A surface that mixes small alanines with long, charged side chains sets a binder two chemical tasks: it must cover the nonpolar patches closely, and it must offer polar partners to any charges it takes out of water. The site considered here, on a YCII-related domain-containing protein from Actinomycetes, posed both. It centred on a helix rich in alanine and arginine, bordered by strands and loops bearing acidic residues. The binder was an antibody Fv. Every structure and binding outcome described below came from computation, not experiment.

Target sequence: MNHYLLIYGRREGRLLAQEEFRDGRAALRGRFAAEARYADDPDVEVVVLGSRSLEGLKKTHARYFASVQDIAASALR

Starting design: VH: QVQLQQSGPRLVRPSQTLSLTCAISGDSVTSPTETWNWIRQSPSRGLEWLGYTYYSGRWKNDYAVSVKSRITVNPDTSRNQFTLQLNSVTPEDTALYYCARPEPSVYFGYWGQGTLVTVSS VL: QSALTQPASVSGSPGQSITISCTGTSSDTRRWDHVSWYQQHPDKAPKVLLYYADVRASGVSSRFSGSKSGNTASLTISGLQAEDQADYHCSSFLGRSRFVFGGGTKLTVL

Modelled complex:
């Protein structure tokens, strides 16, 4: 089970950043840090999701991985 | 590969303005996930975060309280750079200055090469 | 003025373990979830070792580990080696992309 921290830009319509964690406690700390970092940005959505793989996550939460925006978000990693 | 390349004068007289430039390659100064930061280092103070600029719907800045009255960090989108201006310098502003970009995980993963700036008569 | 207090120096012999502390003023425990540690060799920019208090950055040896308790974060280096001789800095994320650093610790390997 992996944990994925996703930082999504509603204004940009795409994933701005992602980070994979094996440890759920580290993922939670990452979520709190991202929430604090983007506190003044109401268009930034921060979420942690569990999945066995990124491919599985893309199937279950496709709205974060729109095709054009996925290409741009991958380039930011 | 993201790289940060610094430039600017190494000697500044007291009461003048210290100006440094950081050129960005492999990334954009307008990247919505990235703040563009200045950090300085001196033997007496260690590392000291100074401030940043970044773009998220509009340009935003924040500065350390210790320098807030004297500092400006500005983007230059046409040259893909950002600048530090520190006004009214004194010898206490003598330091090794770095530009830096944090990772999403809130640590600085990218640093410029450093510019030693001496403030003296 | 450093908002985070580190010892000015520590020393150890090869093979030993050493611990460097980083202590803040007490009131916001969220800041201690976001402590980072940097190693800095002479004439080089700092390089991250740990973030989120205890998560190792990519490529960092398992000899480096971190912990926190109350308002103190700690970096532990086990199996001390000559190349570990460097300056070590802690940093805390304060929210809204603000940061503070400790005063730095010089590690001498004897």
């Amino acid at each position: 089970m992996n944990h994925y921290l996703l930082i999504y830009g509603r204004r940009e319509g795409r994933l701005l950043a992602q980070e994979e964690f094996r440890d759920g406690r580290a993922a939670l700390r990452g979520r709190f840090a991202a929430e604090a970092r983007y506190a003044d940005d109401p268009d930034v959505e921060v979420v942690v999701l569990g999945s066995r793989s990124l491919e599985g996550l893309k199937k279950t939460h496709a709205r974060y991985f729109a095709s054009v925006q996925d290409i741009a978000a991958s380039a930011l990693r | 590969q993201v790289q940060l390349q610094q430039s600017g004068p190494r000697l500044v007289r007291p009461s003048q303005t210290l100006s440094l430039t950081c050129a960005i390659s492999g990334d954009s100064v307008t990247s919505p996930t990235e703040t563009w930061n200045w950090i300085r280092q001196s033997p007496s103070r260690g590392l000291e975060w100074l401030g940043y600029t970044y773009y998220s719907g509009r340009w935003k800045n924040d500065y350390a309280v210790s320098v807030k009255s004297r500092i400006t960090v500005n983007p230059d989108t046409s040259r893909n750079q950002f600048t530090l201006q520190l006004n009214s310098v004194t010898p206490e502003d003598t330091a090794l200055y770095y530009c830096a970009r944090p990772e999403p995980s809130v640590y600085f993963g990218y640093w410029g090469q450093g510019t030693l700036v001496t403030v003296s008569s | 003025q450093s908002a985070l207090t580190q010892p000015a120096s520590v020393s150890g012999s090869p093979g030993q373990s050493i611990t460097i502390s980083c202590t803040g003023t007490s009131s916001d425990t969220r800041r201690w979830d976001h402590v980072s540690w940097y190693q800095q060799h002479p004439d080089k920019a700092p390089k991250v070792l740990l973030y989120y208090a205890d998560v190792r950055a990519s490529g960092v040896s398992s000899r480096f580990s971190g912990s926190k308790s109350g308002n103190t974060a700690s970096l532990t280096i086990s199996g001390l080696q000559a190349e570990d001789q460097a300056d070590y800095h802690c940093s805390s994320f304060l929210g809204r992309s603000r940061f503070v650093f400790g005063g730095g610790t010089k590690l001498t390997v004897l």

Binder residues are marked heavy or light, and all other residues belong to the target. Numbering runs sequentially along each chain and follows no antibody scheme.

The first variant changed heavy lysine 60 to tyrosine, and the computed verdict was reduced binding relative to the starting design. In CDR-H2, the lysine had formed a salt bridge with the target's Asp41. A neutral tyrosine cannot supply that charge pairing, which may account for the loss, although the variant could not be placed reliably on the target.

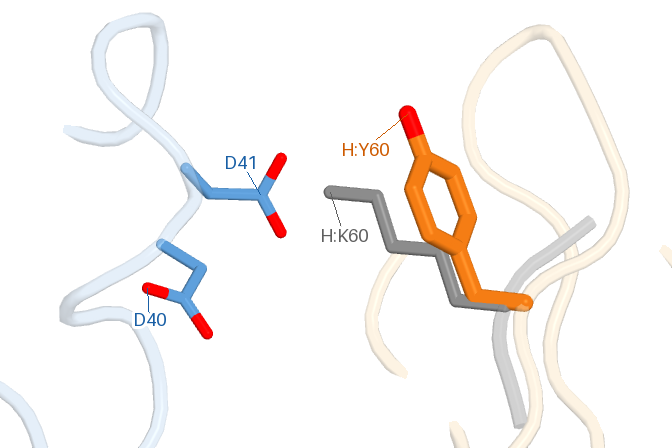
Heavy lysine 60 to tyrosine, overlaid on the earlier pose near target Asp40 and Asp41, with the old side chain gray, the new one orange and target residues blue. Each close-up shows one of several predicted models, with close polar atoms joined by dashes; the description keeps to bonds found in a majority of the models.

With heavy threonine 35 changed to asparagine, the binder was predicted to perform worse than the starting design. This CDR-H1 threonine had only grazed the target's Arg37, and the variant gave no trustworthy model of the complex. The contacts therefore left the result unexplained.

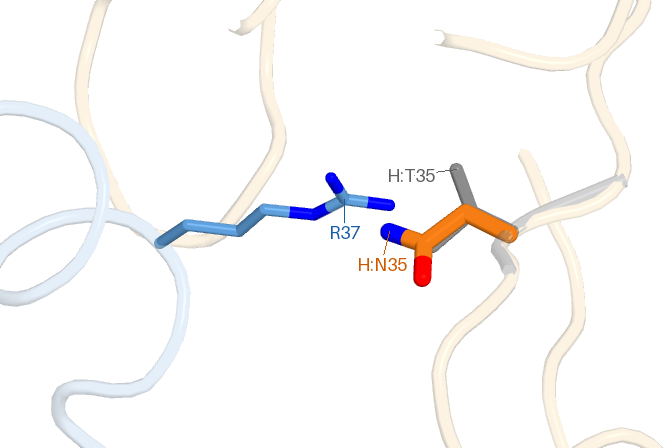
Heavy threonine 35 to asparagine, overlaid on the earlier pose near target Arg37.

Changing heavy serine 105 to isoleucine was expected to leave the antibody far better able to bind. The serine, in CDR-H3, had made a hydrogen bond to the target's Glu19, whereas isoleucine lay against Ala33, Ala34, Arg37 and Tyr38 on the helix. Alanines leave room for a branched hydrocarbon to approach, and covering that nonpolar surface probably drove the gain.

The surroundings adjusted too. Heavy Pro32, heavy Tyr54 and heavy Pro104 gained packing against Leu16, Asp41 and Glu19, respectively. Heavy Val106 left Ala33, and hydrogen bonds from heavy Glu103 to Arg37 and from light Tyr51 to Glu19 disappeared. This variant became the best design so far.

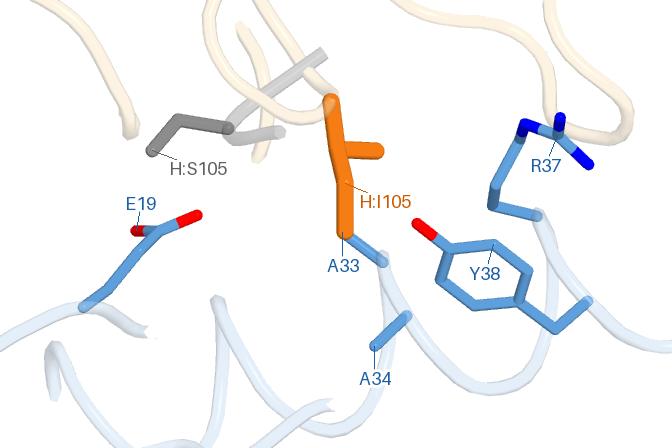
Heavy serine 105 to isoleucine, with target Glu19, Ala33, Ala34, Arg37 and Tyr38.

Following the change of heavy tyrosine 54 to asparagine, the modelled complex was less stable than that of the best design so far. The CDR-H2 tyrosine had rested against Arg37 and Asp41 and hydrogen-bonded to the latter. Asparagine, apparently too short for this role, only brushed Arg37. Heavy Ser56 also lost its hydrogen bond to Asp41, while heavy Pro32 and heavy Thr33 lost their packing against Leu16 and Tyr38.

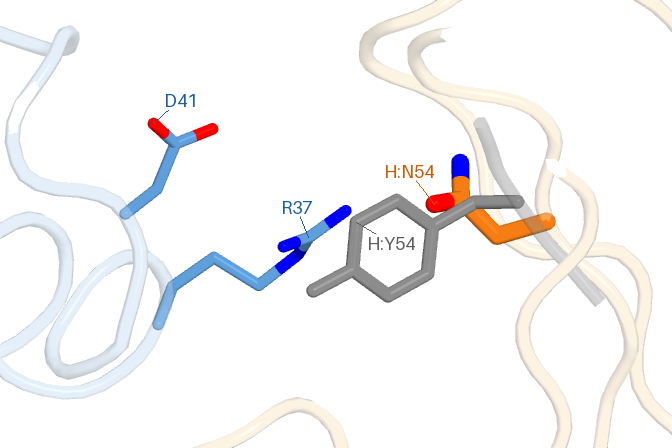
Heavy tyrosine 54 to asparagine, with target Arg37 and Asp41.

Checked in silico, heavy tyrosine 54 to tryptophan looked like a downgrade. The larger ring lay against Arg37 and Tyr38 but made no hydrogen bond to Asp41. Heavy Ser56 gained a bond to Arg11, yet heavy Thr33 lost its hold on Arg37 and Tyr38, and heavy Lys60 its bond to the Asp40 backbone. Together, the two replacements suggested that this position needed tyrosine's particular reach and its hydroxyl, and tyrosine stayed.

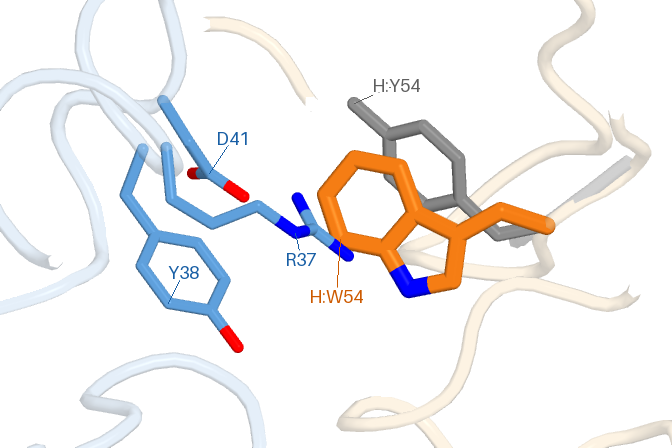
Heavy tyrosine 54 to tryptophan, with target Arg37, Tyr38 and Asp41.

For light serine 97 to glycine, the predicted verdict was improved binding. The CDR-L3 serine had hydrogen-bonded to Arg37, which glycine hardly reached. A lost bond does not itself explain a gain, though glycine may have eased the loop's backbone or left the arginine more room. The change was carried forward alongside heavy Ile105.

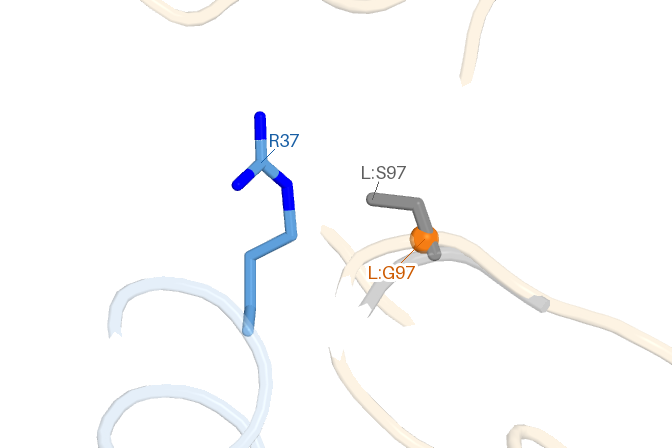
Light serine 97 to glycine, with target Arg37.

The variant taking heavy proline 32 to serine performed worse in the calculations than the best design so far. The proline ring in CDR-H1 had sat against Glu12 and Leu16, whereas serine made only glancing contact with these and Arg14. Heavy Pro104 also lost its packing against Glu19. A small polar side chain was probably a poor partner for leucine, and the loop may have missed proline's stiffness.

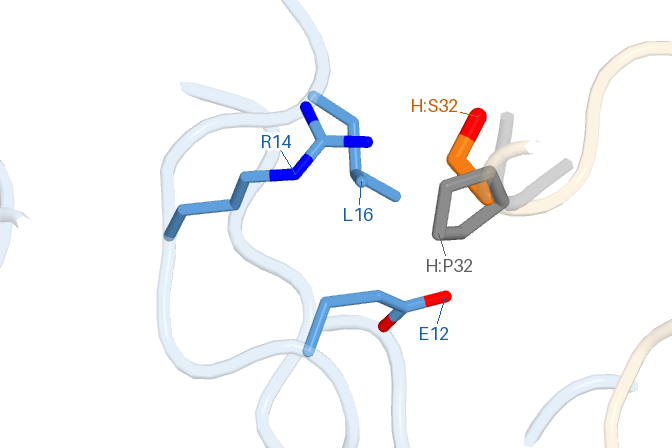
Heavy proline 32 to serine, with target Glu12, Arg14 and Leu16.

Changing heavy proline 104 to serine was predicted to make the antibody better able to bind. This CDR-H3 proline had packed against Ala17 and Glu19. Serine instead hydrogen-bonded to Glu19, and neighbouring heavy Ile105 gained a backbone hydrogen bond to the same residue. A carboxylate needs donors, which proline lacks, and supplying them seemingly outweighed the lost packing of heavy Tyr54 against Arg37 and heavy Ile105 against Tyr38. The serine was kept.

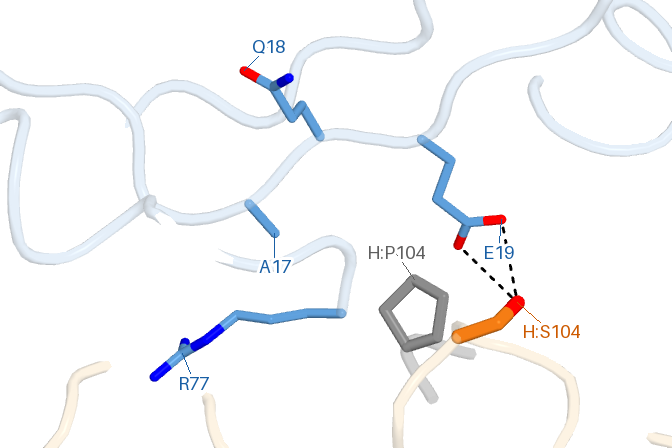
Heavy proline 104 to serine, with target Ala17, Gln18, Glu19 and Arg77.

After light alanine 53 was changed to tryptophan, the complex was computed to be about as stable as before. Alanine, in CDR-L2, had scarcely reached Arg29, and tryptophan lay against it. That arginine was already engaged by light Tyr52 and light Asp54, so further cover may have added little. The change was not kept.

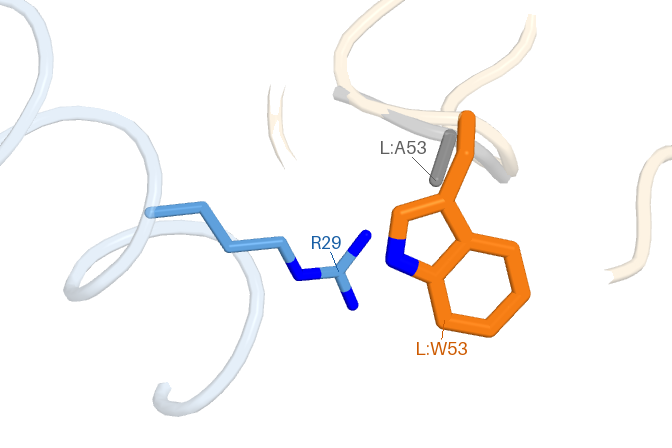
Light alanine 53 to tryptophan, with target Arg29.

In the model, heavy threonine 33 to isoleucine looked like a wash. Both CDR-H1 residues made a backbone hydrogen bond to Arg37 and leaned on Tyr38, and isoleucine added contact with Leu16. The shared backbone interaction and branched shape plausibly mattered more than the extra hydrocarbon. Threonine remained.

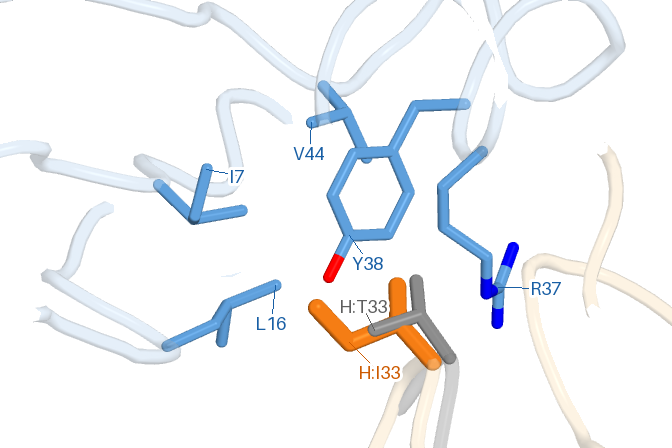
Heavy threonine 33 to isoleucine, with target Ile7, Leu16, Arg37, Tyr38 and Val44.

The computed verdict on light tyrosine 51 to phenylalanine was essentially unchanged binding. This framework tyrosine had lost its hydrogen bond to Glu19 when heavy Ile105 arrived, and either ring now only skirted that residue. Removing an unengaged hydroxyl presumably cost little. Heavy Tyr54 regained contact with Arg37, but the variant was not carried forward.

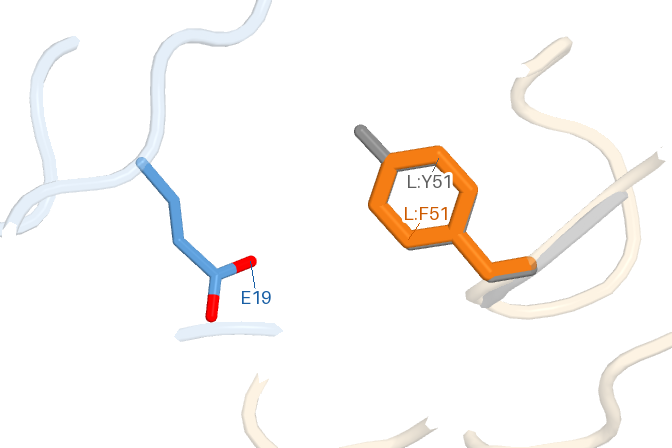
Light tyrosine 51 to phenylalanine, with target Glu19.

With heavy threonine 35 changed to glutamate, predicted performance fell below that of the best design so far. Glutamate packed against Arg37 and formed a salt bridge with it, where threonine had made only faint contact. However, heavy Tyr54 lost its packing and hydrogen bond with Asp41, and heavy Lys60 its bond to the Asp40 backbone. The new charge pair seemed to come at its neighbours' expense. Since asparagine had also fared worse, the compact threonine may have helped maintain the local geometry.

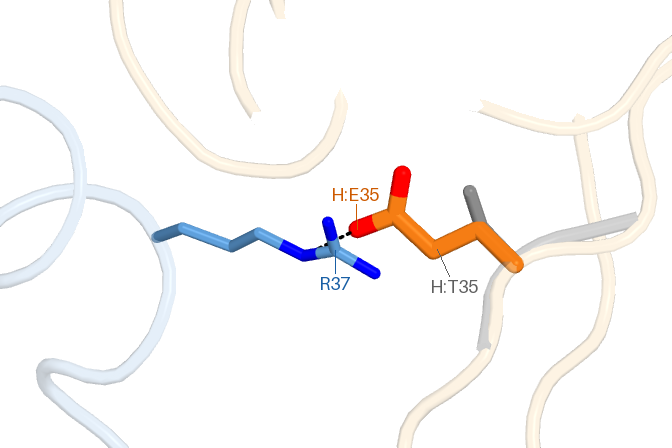
Heavy threonine 35 to glutamate, with target Arg37.

Changing heavy serine 56 to glycine was expected to leave the antibody about as able to bind. The CDR-H2 serine's hydrogen bond to Asp41 vanished, leaving marginal contact with Arg11 and Asp41, while heavy Tyr54 picked up packing against Arg37. With heavy Tyr54 and heavy Lys60 still serving Asp41, the serine's bond appeared dispensable. The best design so far stood.

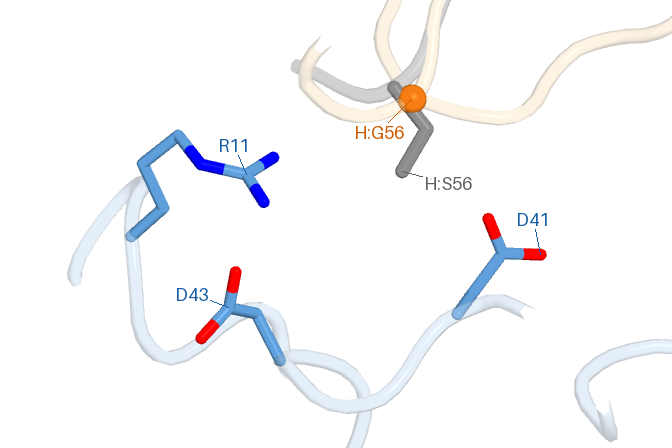
Heavy serine 56 to glycine, with target Arg11, Asp41 and Asp43.

Following the change of heavy serine 31 to glycine, the modelled complex was about equally stable. This CDR-H1 serine had only brushed Arg77, and glycine made no consistent contact with the target. There was apparently little to lose, and the change was not adopted.

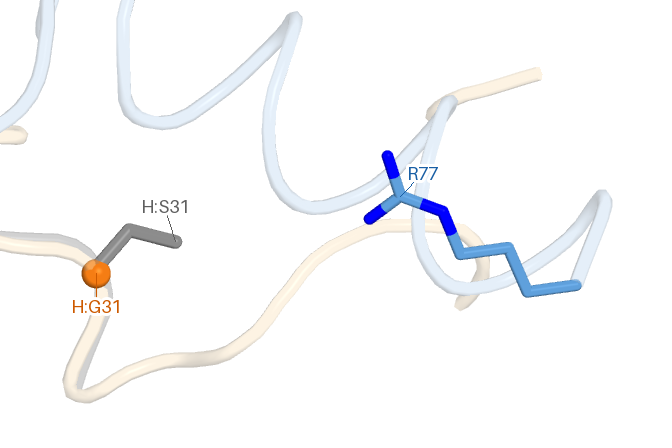
Heavy serine 31 to glycine, with target Arg77.

Assessed by computation, light arginine 96 to serine looked like an even trade. The CDR-L3 arginine had packed against Asp40, formed a salt bridge with it and made a backbone hydrogen bond to Arg37. Serine kept only the backbone-to-backbone bond with Ala36, while heavy Tyr54 gained contact with Arg37. Water competes well for charged groups, which may explain why the bridge counted for so little. Arginine was retained.

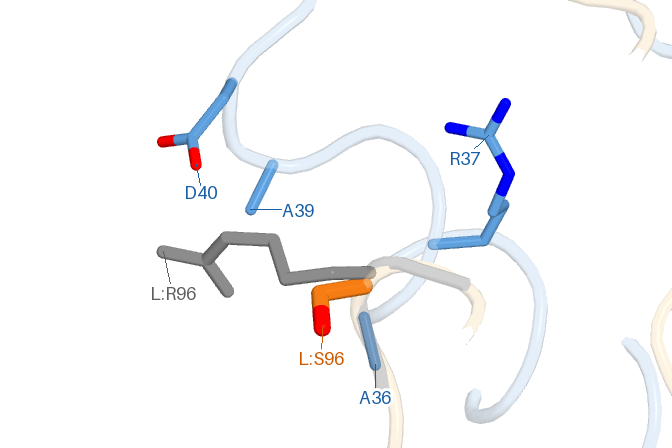
Light arginine 96 to serine, with target Ala36, Arg37, Ala39 and Asp40.

For heavy glutamate 34 to isoleucine, the prediction was roughly unchanged binding. The CDR-H1 glutamate had formed a salt bridge with Arg77, and isoleucine found no lasting partner. Arg77 ends the target chain, where mobility could make a charge pair worth little. Glutamate stayed.

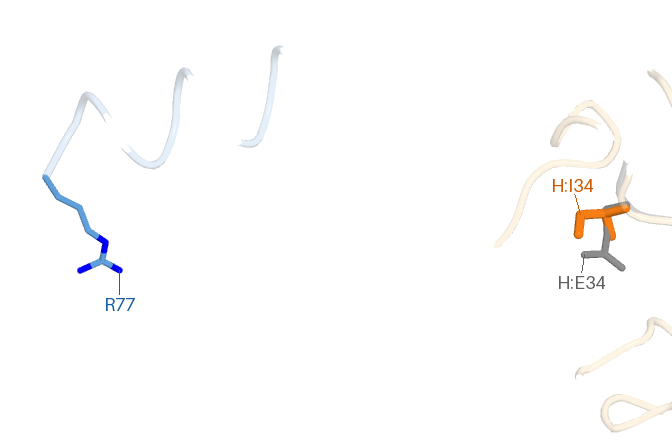
Heavy glutamate 34 to isoleucine, with target Arg77.

The best design overall combined heavy serine 105 to isoleucine, light serine 97 to glycine and heavy proline 104 to serine. It was predicted to bind far better than the starting design, and its interface was modelled with confidence.

Final design: VH: QVQLQQSGPRLVRPSQTLSLTCAISGDSVTSPTETWNWIRQSPSRGLEWLGYTYYSGRWKNDYAVSVKSRITVNPDTSRNQFTLQLNSVTPEDTALYYCARPESIVYFGYWGQGTLVTVSS VL: QSALTQPASVSGSPGQSITISCTGTSSDTRRWDHVSWYQQHPDKAPKVLLYYADVRASGVSSRFSGSKSGNTASLTISGLQAEDQADYHCSSFLGRGRFVFGGGTKLTVL

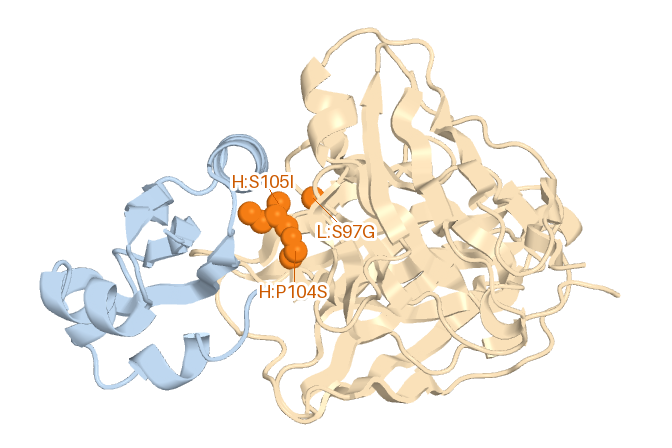
The whole final complex, with the target pale blue, the binder pale orange and the side chains that differ from the start as orange spheres.

The predictions favored, above all, a branched nonpolar side chain at heavy position 105, set against the target's Ala33, Ala34 and Arg37. Beside it they favored a small hydrogen-bond donor at heavy 104 for Glu19. The acidic loop around Asp41 was best served by tyrosine at heavy 54 and a positively charged lysine at heavy 60. Proline suited heavy 32 against Glu12 and Leu16, while threonine at heavy 35 and glycine at light 97 were preferred near Arg37, for less certain reasons. Light His34, light Tyr52 and light Phe93 laid aromatic rings along the helix, and light Asp54 paired with Arg29, although no variant tested these positions.

The changes to avoid, by the same predictions, were those that disturbed the hold of heavy Tyr54 and heavy Lys60 on the acidic loop, loosened the packing at heavy 32 or put a longer polar side chain at heavy 35. Extra bulk at light 53 or heavy 33 brought no clear benefit, and the salt bridges from heavy 34 and light 96 could each be given up at little predicted cost. What the models favored was close nonpolar cover of the helix together with well-placed partners for Glu19 and Asp41.